The target is a Sel1 repeat family protein from Sphingomonas.

Target sequence: METRERAEAALAIFDADPEAALRTFLDLAESGMPWAMEAVAGYYERGTVVAADFGQAQDQYRRAIEAGSWAATIGYAKLLARHGHFDTCDTLLRDCAEQDFVPACFWLAWYRLKRSRSAATCREVRPLLERAADAGHPAAGIVLARLKLLGKFGFREIPAGLRQLSRAMDRSRADASGRHIALEGRIPAAG

Starting minibinder sequence: YEEEVKKMTVEELILELREIMASGNTSDEAWNQARIVLEEIERKRPDNMKEIIAEVGERLVKQGYTKQSAKDISIMLHLLLGVD

All structures and binding outcomes here are in silico predictions, not measurements.

## Step 1: V83M

Against the target, the V83M form is predicted to perform worse than the starting design, our first baseline. Binder V83 sits in the C-terminal loop and only grazes target W110. Methionine brushes target K114 instead, and the neighbouring binder D84 loses its hydrogen bond to W110. The longer side chain may shift the tail without gaining a useful contact. Valine stays.

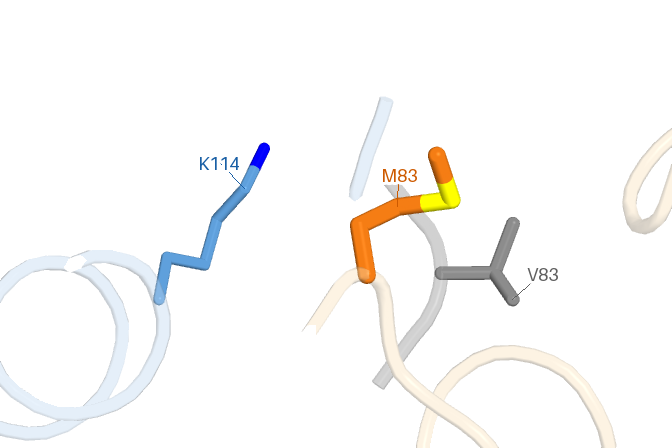
V83M beside target K114, with the old binder laid onto the new pose, the old side chain in gray, the new one in orange and the target in blue. Here and below, any dashes link polar atoms that lie close in one sampled model; the text counts only contacts that most of the models share.

## Step 2: V83L

V83L greatly weakens predicted binding. Where valine lightly touches target W110, leucine leaves the binder with no reliable placement, so there are no new contacts to explain the loss. Together with methionine, it suggests that this loop position takes extra bulk poorly. The baseline is unchanged.

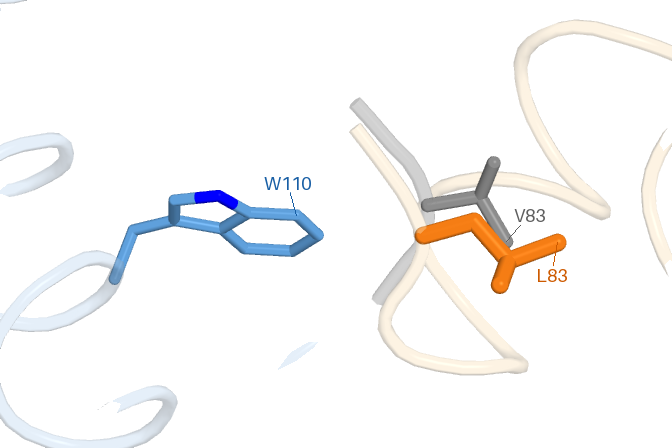
V83L beside target W110.

## Step 3: W31A

Following W31A, modelled binding is greatly enhanced. Binder W31, on helix 3, lies against target I158, P159 and L162, and alanine meets the very same residues. The contacts alone therefore don't explain the gain, though a plausible reading is that the indole is too bulky and a methyl lets the helix settle onto this hydrophobic patch. W31A joins the baseline.

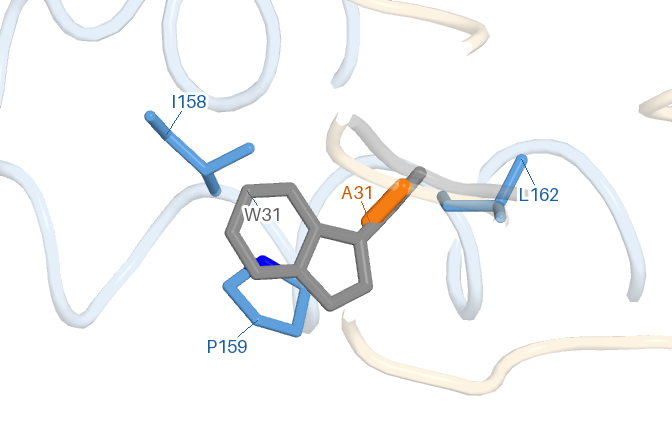
W31A with target I158, P159 and L162.

## Step 4: L79Y

According to the prediction, L79Y makes the binder better at holding the target. In the baseline, L79 on binder helix 5 rests on target A139 and I142. Tyrosine keeps both and also reaches target F106 and W110, so its ring probably helps by covering the aromatic surface next door. The swap is carried forward.

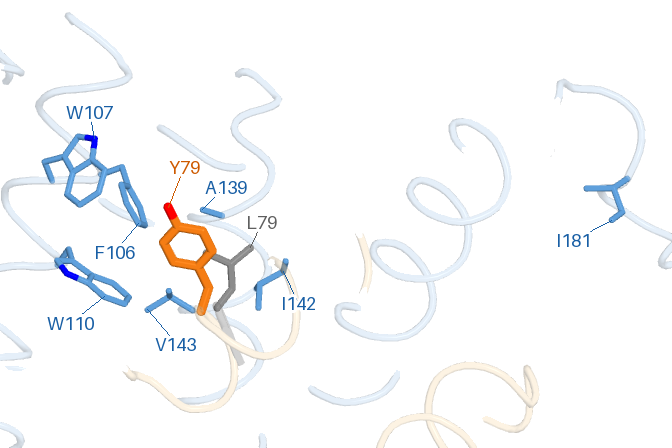
L79Y among target residues including F106, W110, A139 and I142.

## Step 5: A31K + Y79L + D84Q

The computed binding call for A31K + Y79L + D84Q is a large loss, with no dependable complex to inspect. Lysine brings a long, charged side chain to the position facing target I158, P159 and L162. Leucine undoes the previous gain, and glutamine removes the charge behind binder D84's salt bridge to target K114. Each could hurt, but their shares can't be separated, and none is kept.

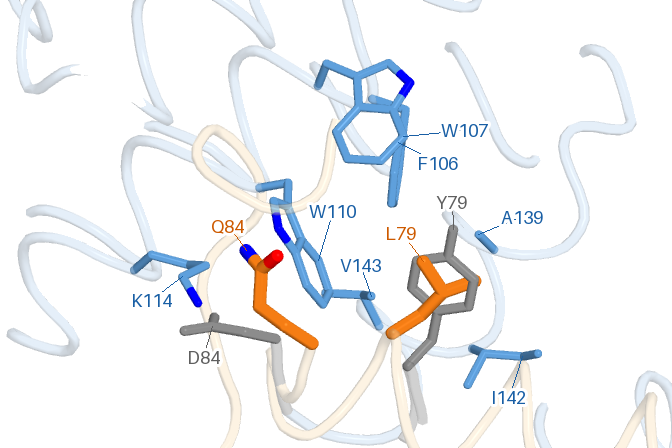
Y79L and D84Q near target F106, W110, K114 and I142, with the variant laid onto the earlier design's pose.

## Step 6: L38M

In terms of predicted binding, L38M is neither a gain nor a loss relative to the baseline. L38, on binder helix 3, nestles against target L149 and L150. Methionine holds both and extends to target R146, while binder A34 loses touch with L149. It looks like an even trade between similarly sized hydrophobic residues, and leucine stays.

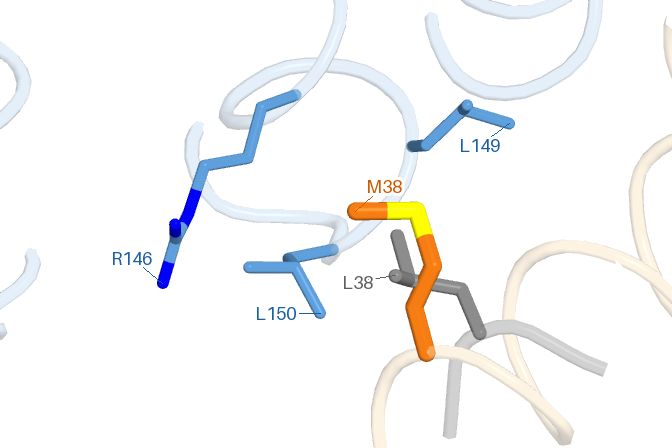
L38M with target R146, L149 and L150.

## Step 7: A34W + L80S + V83M

The A34W + L80S + V83M form is predicted to perform far worse than the baseline, and its position on the target is uncertain. Binder A34, on helix 3, normally meets target L149, where tryptophan may not fit. Binder L80, on helix 5, lies against target I142, R146 and L165, packing that a small, polar serine is unlikely to replace. V83M is already unfavorable alone, so neither of the other swaps can be singled out. All are dropped.

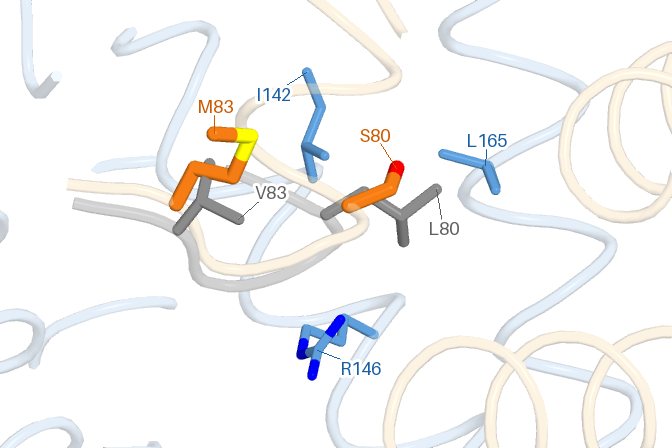
L80S and V83M with target I142, R146 and L165.

## Step 8: I20W

I20W sharply weakens modelled binding. I20, on binder helix 2, leans on target L162, which binder A31 also touches. With tryptophan there is no convincing docked arrangement to examine. My inference is that the large ring crowds the place where helices 2 and 3 meet the target. Isoleucine stays.

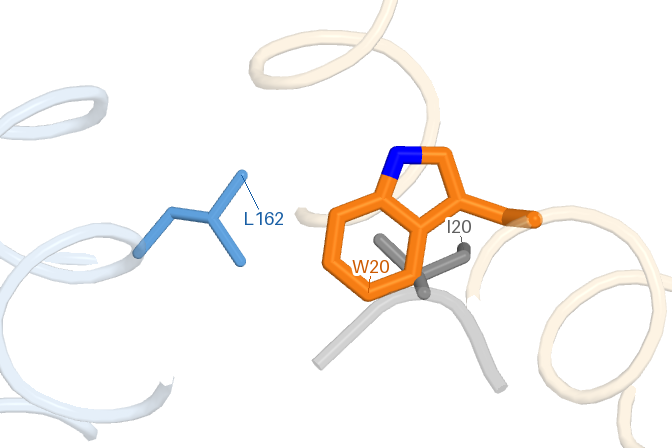
I20W beside target L162, with the variant laid onto the earlier design's pose.

## Step 9: Y79W

Following Y79W, predicted binding is essentially unaltered. Tryptophan keeps the binder tyrosine's partners, target F106, W110, A139 and I142, and adds target W107. There seems to be room for a larger ring here, but the extra contact brings no clear benefit, and the baseline keeps tyrosine.

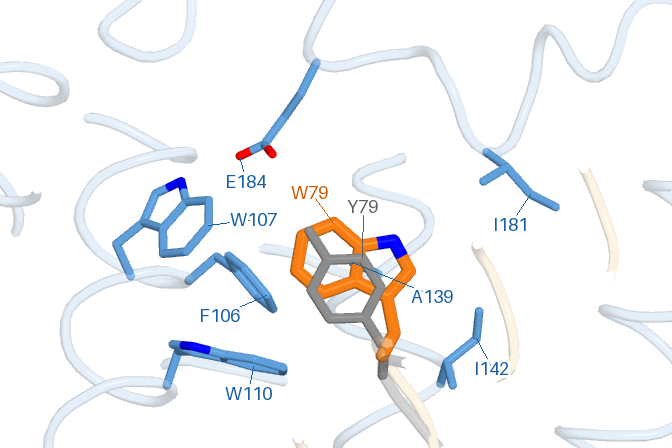
Y79W among target residues including F106, W107, W110, A139 and I142.

## Step 10: T26A + N48D + M76I

According to the prediction, T26A + N48D + M76I makes the binder much worse at holding the target, and no trustworthy pose emerges. In the baseline, binder loop residue T26 touches target R163, while N48, in another loop, makes no steady contact. M76, on binder helix 5, fits among target I142, A168 and M169. A shorter, β-branched isoleucine might fill that space poorly, but the other swaps could matter too. None is carried forward.

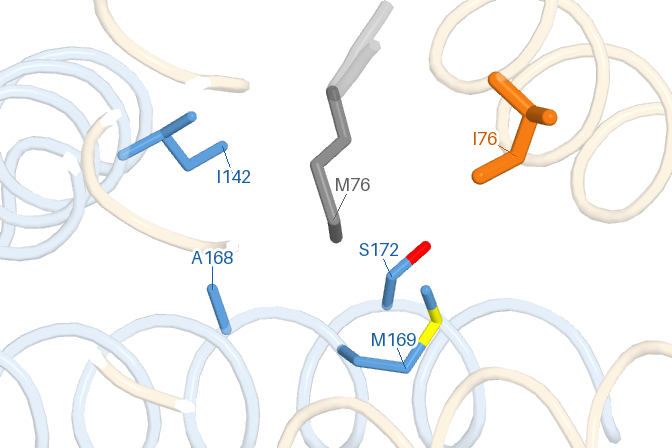
M76I with target I142, A168, M169 and S172, with the variant laid onto the earlier design's pose.

## Step 11: D28F

The computed binding call for D28F is no real change. D28, early in binder helix 3, just skims target P159. Phenylalanine lies against both P159 and target F155, and binder R35 picks up target L150. More hydrophobic contact at this spot apparently adds little, so aspartate stays.

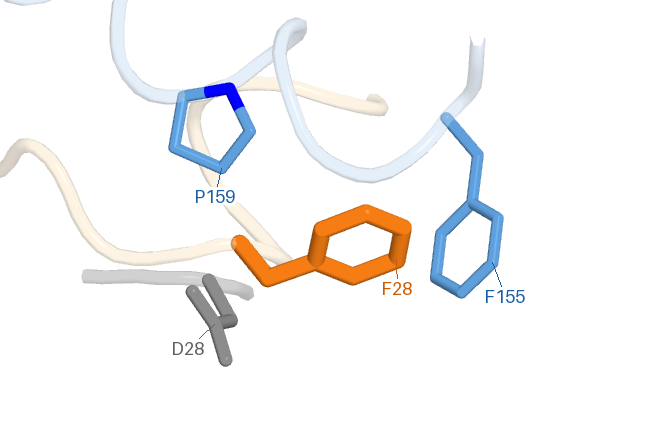
D28F with target F155 and P159.

## Step 12: R18M + D72N + Y79I

In terms of predicted binding, R18M + D72N + Y79I is an improvement over the baseline. On binder helix 2, R18 hardly reaches target M169, whereas methionine settles against it. On helix 5, D72 only grazes target S172 and A176, but asparagine hydrogen-bonds to the backbone of target S172 and D175 and rests against S172 and I181. Its amide can donate hydrogen bonds, as a carboxylate cannot, which may suit this stretch of backbone.

Binder I79 gives up target F106 and W110, keeps A139 and I142, and adds I181. Elsewhere, binder Y65 and S69 now engage target R173, binder R35 leaves target I158, and binder R45 no longer sits near the like charge of target R146. This comparison can't credit any single swap, and all three enter the baseline.

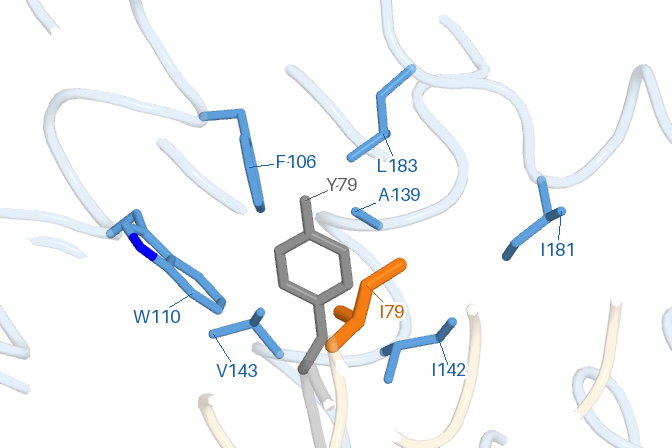
Y79I among target residues including F106, W110, A139, I142 and I181.

## Step 13: I79Y

The I79Y form is predicted to perform on a par with the baseline. Restoring the binder's tyrosine recovers target F106 and W110 and keeps A139, but gives up I142 and I181, apparently an even exchange. That suggests the previous gain owes more to R18M, D72N or both than to Y79I. Isoleucine stays.

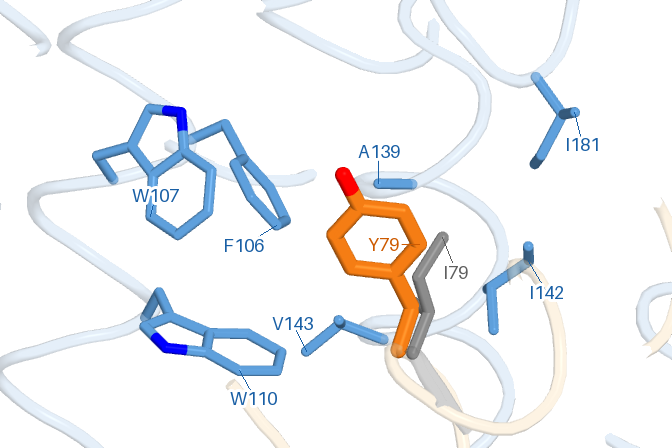
I79Y among target residues including F106, W110, A139, I142 and I181.

## Step 14: A22D

A22D leaves modelled binding about the same. A22, on binder helix 2, touches target M169. Aspartate keeps that contact and forms a salt bridge with target R173, but it also sits near the negative charge of target D170. Meanwhile binder R35 gains target L150, and binder R45 again approaches target R146. Attraction and repulsion may roughly cancel, and alanine is retained.

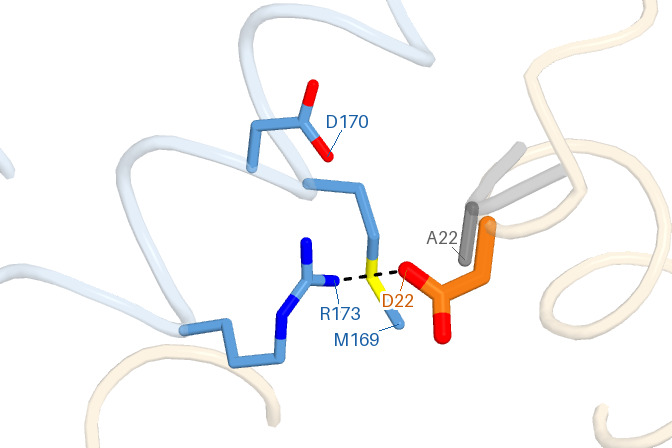
A22D with target M169, D170 and R173.

## Step 15: L38W

Following L38W, predicted binding is reduced. The binder's leucine covers target L149 and L150, while tryptophan meets R146 and L150, and binder R35 loses L149 as well. Methionine also reaches R146, yet keeps L149 and costs nothing, so the likelier trouble is that the bulky ring lifts this part of the helix off L149. The swap is dropped.

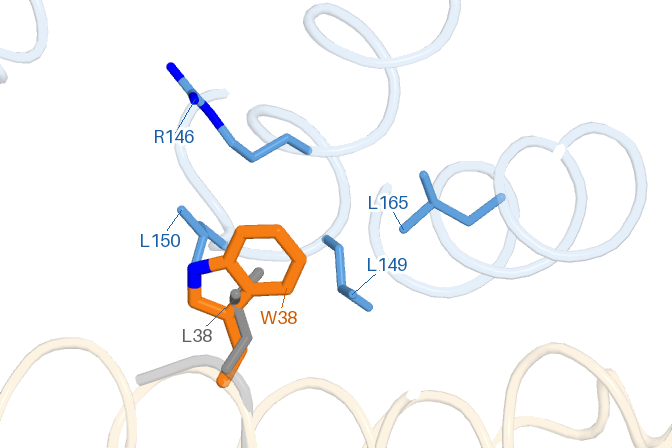
L38W with target R146, L149, L150 and L165.

## The final design

The best design is the baseline from step 12. It carries R18M + W31A + D72N + L79I relative to the start and is predicted to bind far better, with a confidently modelled interface.

Final sequence: YEEEVKKMTVEELILELMEIMASGNTSDEAANQARIVLEEIERKRPDNMKEIIAEVGERLVKQGYTKQSAKNISIMLHILLGVD

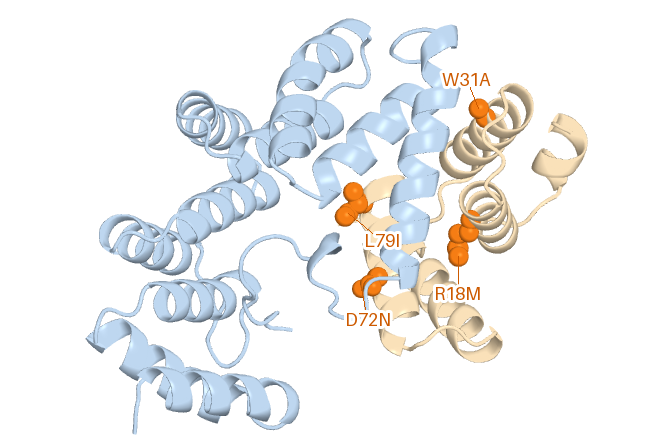
The whole final complex, with the target in pale blue, the binder in pale orange and the side chains that differ from the start as orange spheres.

## What this target wants

The predictions favor small and medium hydrophobic side chains against the target's helices. The clearest preference is alanine at binder position 31, facing target I158, P159 and L162. Position 38 suits leucine or methionine against target L149 and L150. Position 79, over target A139, is more permissive: tyrosine beats leucine, and tryptophan and isoleucine each match tyrosine where compared. Binder M18, I20, M21, M76 and L80 cover the surface formed by target I142, L162, L165 and M169, though most are not tested singly.

Around that core, the favored design uses polar contacts. Binder N72 and S69 hydrogen-bond to the target backbone from S172 to D175, and binder G82 and D84 hold target K114.

The predictions argue against tryptophan at binder positions 20, 31 and 38, and against leucine or methionine in place of V83. Lysine at 31, tryptophan at 34, isoleucine at 76 and serine at 80 are suspect, but only on the evidence of combined swaps. Added contact is not enough in itself, since neither a ring at 28 nor a salt bridge from 22 improves predicted binding.